The binder covers a surface formed by several strands of a DUF995 domain-containing protein from Leucothrix, together with the loops beside them. Hydrophobic side chains lie among charged ones on the strands, while the loops are largely polar.

Target sequence: MFGDAMKSISIIFTALLGLAVSTTINADEIWDSTKGKVVYELDIGPTAIWSYRTEDYVGLIHLVGLAGIHTNRGSYEGYWVQNDSIKECLTQRPTQNGETTSHWGRFHIRFIDKDFPSRWEAHWGYCNDELEEATWEGKPTS

Starting binder sequence: QDEARRRRIRRARLRRAFLKRLADNGYSLSDPANFFIYRDIIDEYLDTIDLDDYDADNPDFSAEDLTEEQRRAFIDYFAEKYPERRQ

Backbone model:
């Protein structure tokens, strides 16, 4: 249990019966999504950083609190940042090195399955505006 | 299959470790355009190395598990491919 479930144990680091499986830690986090391939890139502190690329844009999704969580992930609020977009925000978000961007928005995600990496449904929007009605859906690539 | 999946997982772990080395060397990971440039260079580097030289089957593998020689080799490769025009 402990050896192959070390990351999932960071939340509940006790010897729990049958809750962590080795395949959870040894799986990709790559999804085929409504908007193309989405890839888990790395964690920065408690935040998981995902990437996506469309024909016109490249982007990063910041999912605060997801880092190190592999099962029963639930729902998260985050944000996306792109190199460009069809709408510039009136406010800018700072980047890690003090630079700012006006191409950002909200990203709300719900993981559907208890298994890792799980399918998900998300809604996104520009800036602090209301989320778009259309869903952004992801399923694990395999 | 299992070998292809194992290879993808090892590559993903190494990619994360090398991204972390870039962050530690002052490259910003917050700009999406630069991030994809960095990741593309890392993917090219991953194609040149022997994955068996790394302990990347270990699910806890991280940037801290790279040897000093491995870290230097990567940074030298990256700096040549991305000489950063603002230097």
């Amino acid at each position: 249990m402990f050896g192959d479930a070390m990351k999932s144990i960071s939340i509940i680091f006790t010897a729990l019966l049958g809750l962590a499986v080795s395949t959870t830690i040894n799986a990709d986090e790559i999804w085929d999504s409504t908007k193309g391939k989405v890839v888990y890139e790395l964690d920065i502190g408690p935040t998981a950083i995902w990437s996506y690329r469309t024909e016109d844009y490249v982007g990063l999704i910041h999912l605060v609190g997801l880092a190190g969580i592999h099962t029963n992930r639930g729902s998260y609020e985050g944000y996306w940042v792109q190199n460009d977009s069809i709408k510039e925000c009136l406010t800018q978000r700072p980047t890690q090195n003090g630079e700012t961007t006006s191409h950002w928005g909200r990203f709300h995600i719900r993981f559907i399955d208890k298994d890792f990496p799980s399918r998900w449904e998300a809604h996104w929007g520009y800036c602090n505006d209301e989320l778009e009605e259309a869903t952004w859906e992801g399923k694990p690539t395999s | 299959q299992d070998e292809a999946r194992r290879r993808r997982i090892r590559r993903a772990r190494l990619r994360r470790a090398f991204l972390k080395r870039l962050a530690d060397n002052g490259y910003s990971l917050s700009d999406p355009a630069n991030f994809f440039i960095y990741r593309d260079i890392i993917d090219e580097y991953l194609d040149t190395i022997d994955l068996d030289d790394y302990d990347a089957d270990n699910p806890d593998f991280s940037a801290e598990d790279l040897t000093e020689e491995q870290r230097r080799a990567f940074i030298d490769y990256f700096a040549e491919k991305y000489p950063e025009r603002r230097q």

All structures and binding outcomes described here are computational predictions, and none has been measured. Each mutant is compared with the template, the best design up to that point, which at first is the starting 87-residue minibinder.

R39M greatly decreases predicted affinity. In the template, Arg39 of the binder's second helix lies against target Glu41 and forms a salt bridge with it. Methionine is similarly long but uncharged, and the mutant cannot be placed reliably on the target, which suggests that the charge pairing matters.

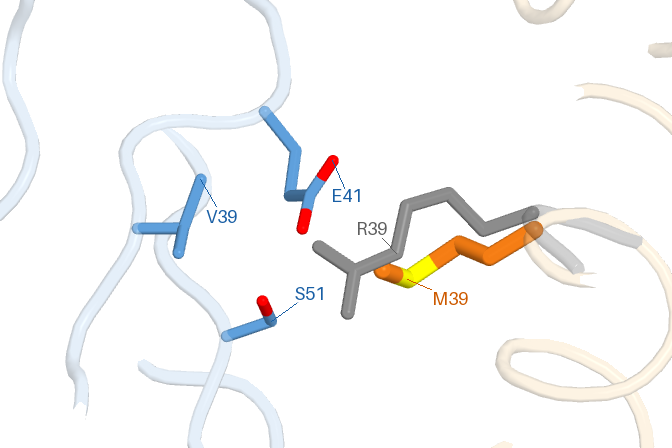
R39M overlaid on the template's pose near target Val39, Glu41 and Ser51, with the old side chain in gray, the new one in orange and target residues in blue. These views use one predicted model apiece and draw its polar contacts as dashes; some don't hold up in repeat predictions, and the text doesn't count them.

R8F is predicted to be strongly deleterious. Arg8, in the binder's first helix, makes a salt bridge with Asp28 in a target loop. A phenyl ring offers nothing comparable to a carboxylate, and no dependable binding geometry emerges.

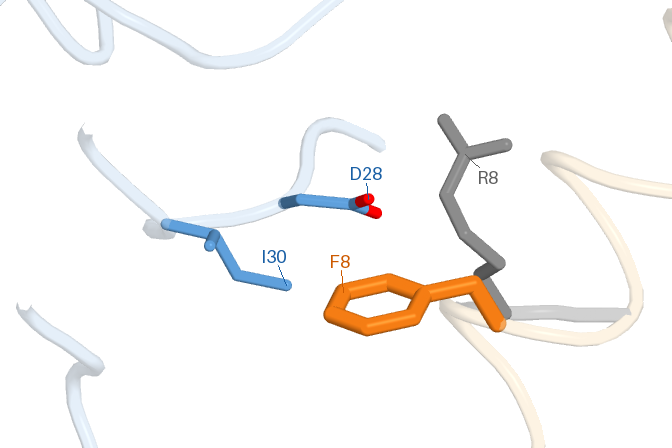
R8F overlaid on the template's pose, with target Asp28 and Ile30.

With R8Y, predicted binding is also sharply reduced. Tyrosine adds a hydroxyl that could donate a hydrogen bond, yet the placement of this mutant is uncertain too. The likely problem for both rings is the missing positive charge opposite target Asp28.

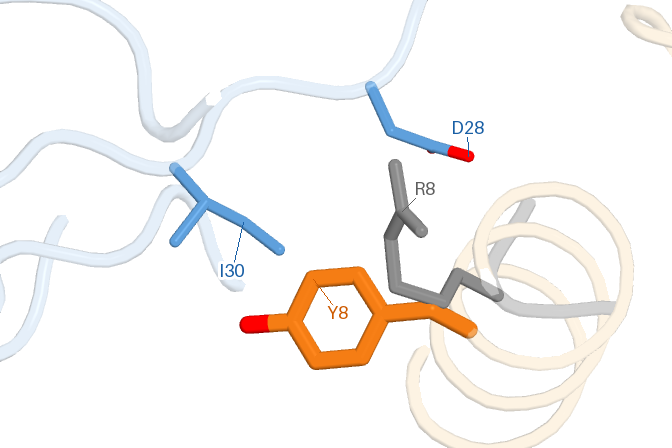
R8Y beside target Asp28 and Ile30.

F35A is expected to hurt badly. Binder Phe35, in the second helix, rests on target Glu41, Leu42 and Leu60. The mutant has no well-defined complex, plausibly because a methyl group cannot fill the space the ring occupies over these strands.

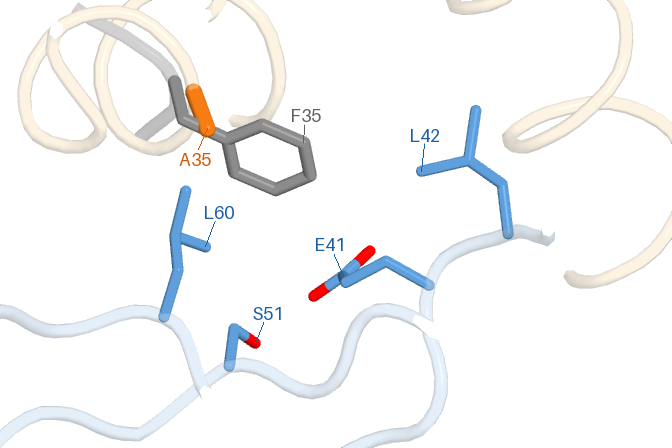
F35A overlaid on the template's pose, with target Glu41, Leu42, Ser51 and Leu60.

Predicted affinity decreases with D40S. Asp40 of the second helix pairs with target Arg53, whereas the short, neutral serine makes no lasting contact with the target. Losing that salt bridge probably accounts for the decline.

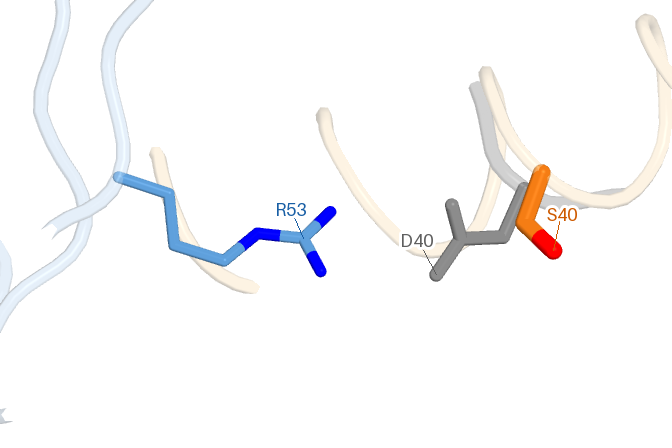
D40S and target Arg53.

F36D causes a large drop in predicted affinity. Binder Phe36, also in the second helix, covers target Ser51, Tyr52, Arg53 and Val58. An aspartate might seem a good partner for that arginine, but no reliable arrangement is found. The site appears to need the ring's broad nonpolar surface, and partly burying a carboxylate would be costly.

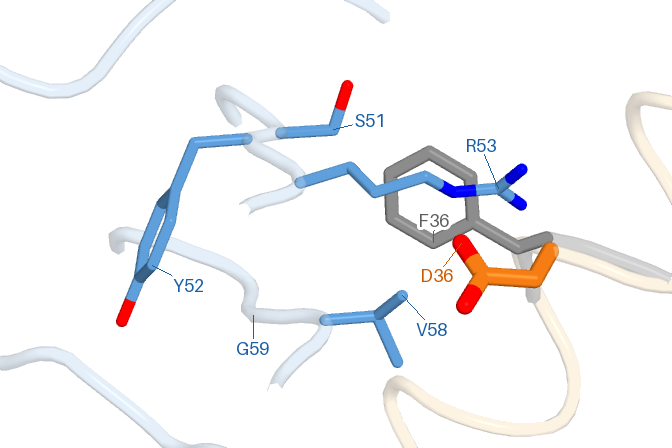
F36D overlaid on the template's pose, with target Ser51, Tyr52, Arg53, Val58 and Gly59.

G26F is predicted to be deleterious. Gly26, in the loop after the binder's first helix, only grazes target Asn97, and phenylalanine does no more. The binder shifts, and its Arg16 loses contact with target Tyr40 while gaining a hydrogen bond to the backbone of Glu41. The loop may depend on glycine's conformational freedom, although the contacts do not establish this.

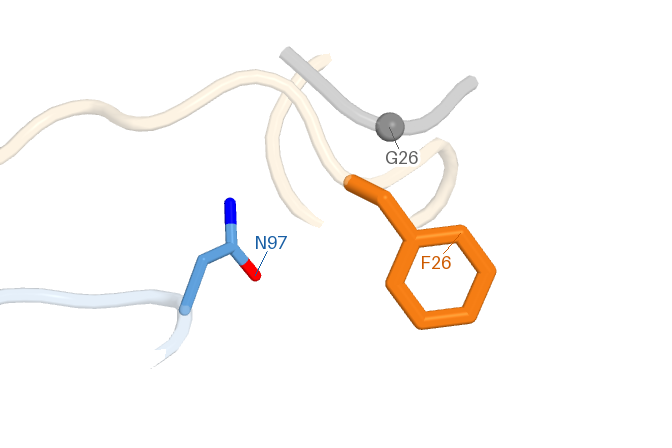
G26F next to target Asn97.

For L19V, predicted binding is greatly reduced. Leu19 reaches from the first helix to target Leu42, and with valine the binder's position becomes uncertain. Valine is still hydrophobic, but it is shorter and less favorable in a helix, so either lost reach or lost helical stability could be responsible.

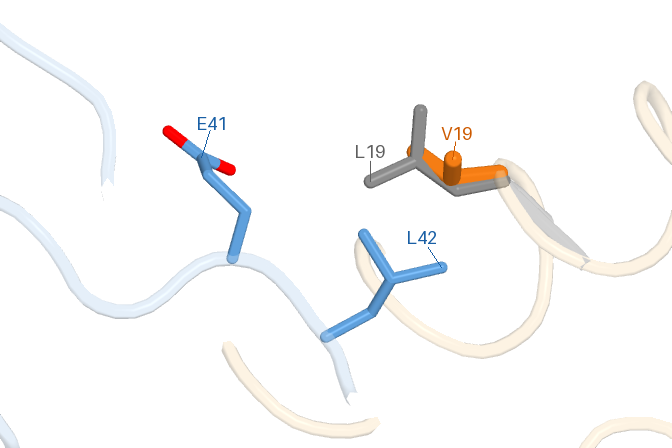
L19V overlaid on the template's pose, with target Glu41 and Leu42.

R16Y is expected to hurt severely. Arg16 of the first helix lies along target Tyr40, Glu41 and Leu42, a reminder that arginine can serve as a packing residue. The mutant yields no trustworthy complex, perhaps because a rigid ring cannot follow the strand as the flexible chain does.

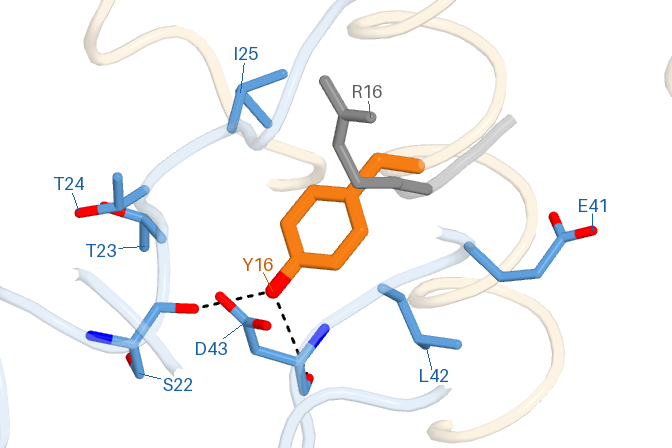
R16Y with target Ser22, Thr23, Thr24, Ile25, Glu41, Leu42 and Asp43.

R5E decreases predicted affinity. Near the start of the first helix, Arg5 brushes target Asn26 and Ala27, and glutamate keeps only a faint contact with Asn26. The binder moves, and its Arg16 gains a hydrogen bond to the backbone of target Ala27. These small changes explain little, though a negative charge may be unwelcome on a loop that carries target Asp28.

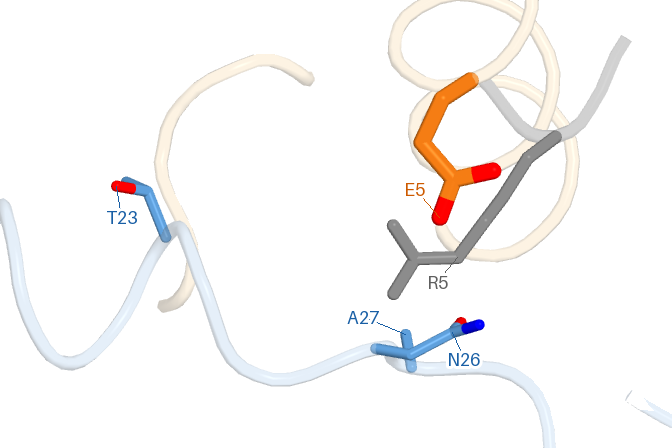
R5E near target Thr23, Asn26 and Ala27.

S28D increases predicted affinity. Ser28, in the loop between the binder's first two helices, simply rests against target Asn97. Aspartate keeps that contact, also lies against Gln96, and forms hydrogen bonds with Thr95 and the Gln96 backbone. A carboxylate is a good acceptor for such a polar patch, and the gains seem to outweigh binder Ser30's lost packing on Gln96. This mutant becomes the template.

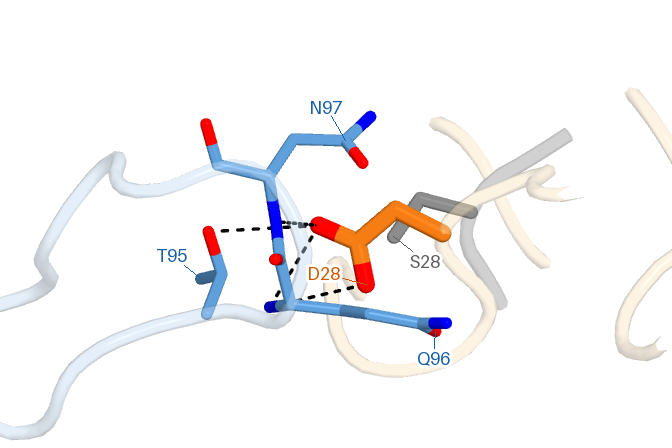
S28D with target Thr95, Gln96 and Asn97.

On the S28D template, R8F is predicted to be strongly deleterious. It again removes the salt bridge between binder Arg8 and target Asp28, and the complex is again poorly defined. The new loop contacts apparently cannot compensate.

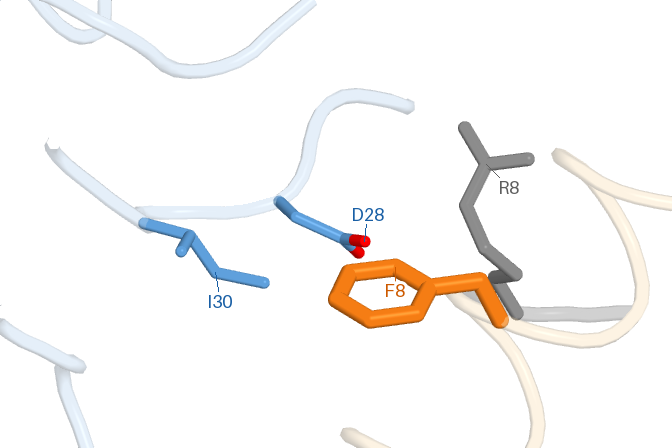
R8F overlaid on the S28D template's pose, with target Asp28 and Ile30.

A23P reduces predicted binding. Ala23, late in the first helix, makes glancing contact with target Gln96, and proline has no stable contact at all. Binder Leu19 leaves target Leu42, and binder Asp28 loses its hydrogen bonds to Thr95 and Gln96, although binder Lys20 gains one to the backbone of target Asp43. Proline lacks the amide hydrogen a helix needs, so local distortion could explain losses on both sides of the substitution.

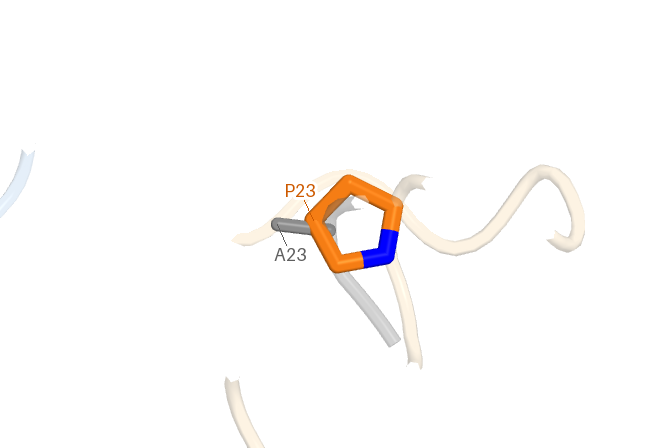
A23P, with no target residue near enough to be drawn.

A23Y is predicted to be beneficial. Where alanine hardly reaches the target, tyrosine packs against both Ile44 and Gln96, probably filling unused space while preserving the helix. The backbone of binder Tyr27 also gains a hydrogen bond to Gln96, and binder Asp31 no longer sits close to the like-charged target Glu99. The template is now S28D+A23Y.

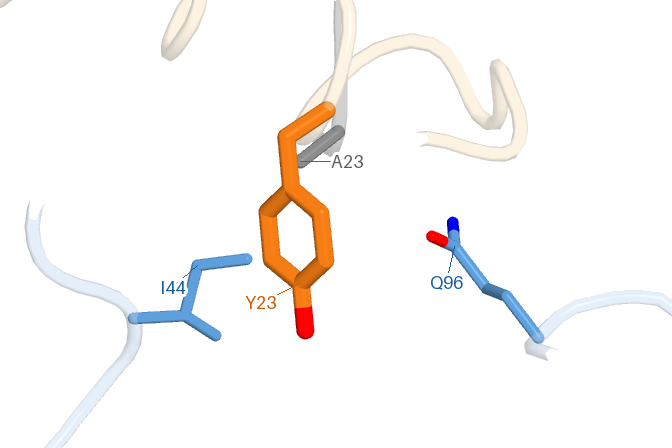
A23Y with target Ile44 and Gln96.

In this background, R8F decreases predicted affinity, though by less than before. The ring now settles on target Ile30, replacing arginine's packing and salt bridge with target Asp28. Binder Arg5 and Arg13 lose their hydrogen bonds to target Asn26, and binder Arg16 trades packing on Glu41 for a hydrogen bond to its backbone. The hydrophobic contact seems a poor exchange for the polar network along this loop.

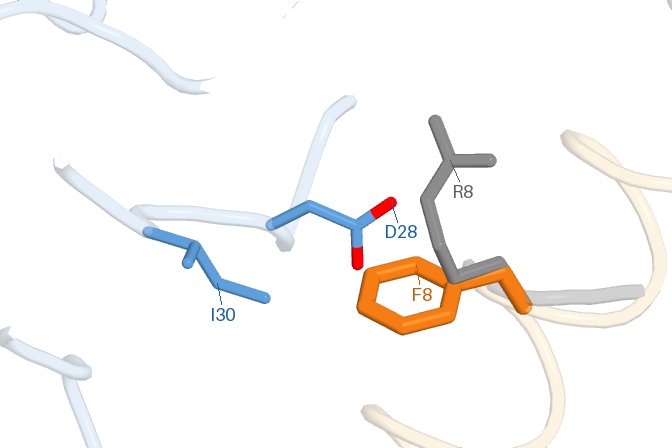
R8F on the S28D+A23Y template, with target Asp28 and Ile30.

D60N is predicted to be essentially neutral. Asp60, in a later loop of the binder, only skims target Ser22 and Ile25, and asparagine makes no persistent contact. Binder Asp31 comes close to target Glu99 again, with no evident net cost. The charge at this peripheral position appears to matter little, and the template keeps its aspartate.

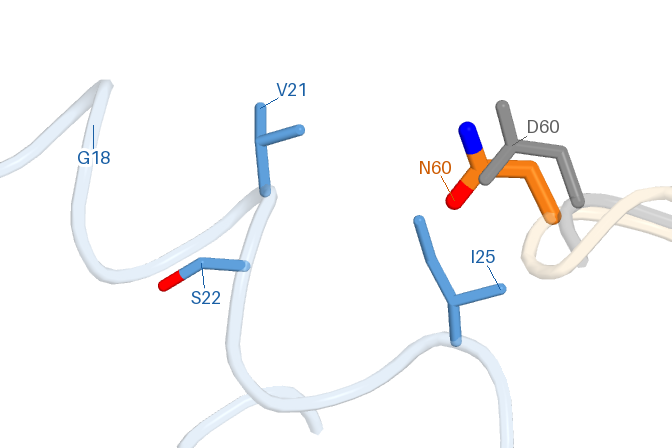
D60N near target Gly18, Val21, Ser22 and Ile25.

The best design overall is S28D+A23Y, with a confidently modelled interface and predicted binding that is greatly improved over the start.

Final binder sequence: QDEARRRRIRRARLRRAFLKRLYDNGYDLSDPANFFIYRDIIDEYLDTIDLDDYDADNPDFSAEDLTEEQRRAFIDYFAEKYPERRQ

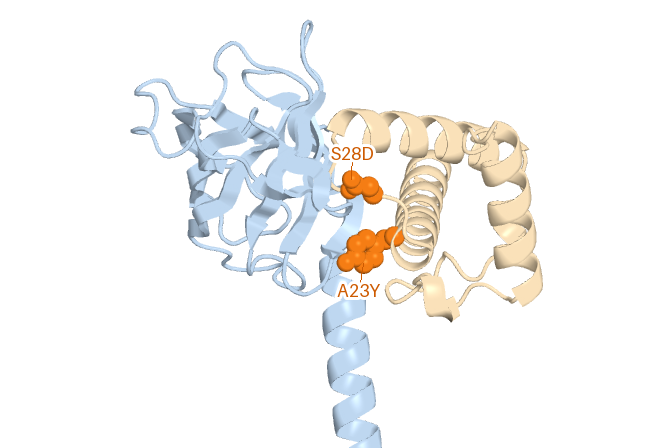
The final complex, with the target in pale blue, the binder in pale orange and the side chains that differ from the start as orange spheres.

On this target, the predictions favor ample side chains over the strands: binder Phe35 against target Glu41 and Leu60, Phe36 against Ser51, Arg53 and Val58, Leu19 against Leu42, and the long Arg16 along Tyr40 to Leu42. Binder Pro32 also packs broadly on the strands, though it is untested. Around this core, they favor complementary charge, with binder Arg8 facing target Asp28 and Arg39 facing Glu41. Aspartate is preferred to serine at binder position 40, although its salt bridge to target Arg53 is not among the final design's contacts.

The room for predicted improvement lies around target Gln96. Tyrosine at binder position 23 spans it and Ile44, while aspartate at position 28 fits against it and Asn97, even though that aspartate's hydrogen bonds do not persist in the final model. The predictions argue against shrinking the core side chains, removing the salt-bridging charges, reversing the charge of binder Arg5 or putting proline at position 23. They also discourage adding aromatic rings indiscriminately, since the rings tried at binder positions 8, 16 and 26 all reduce predicted binding.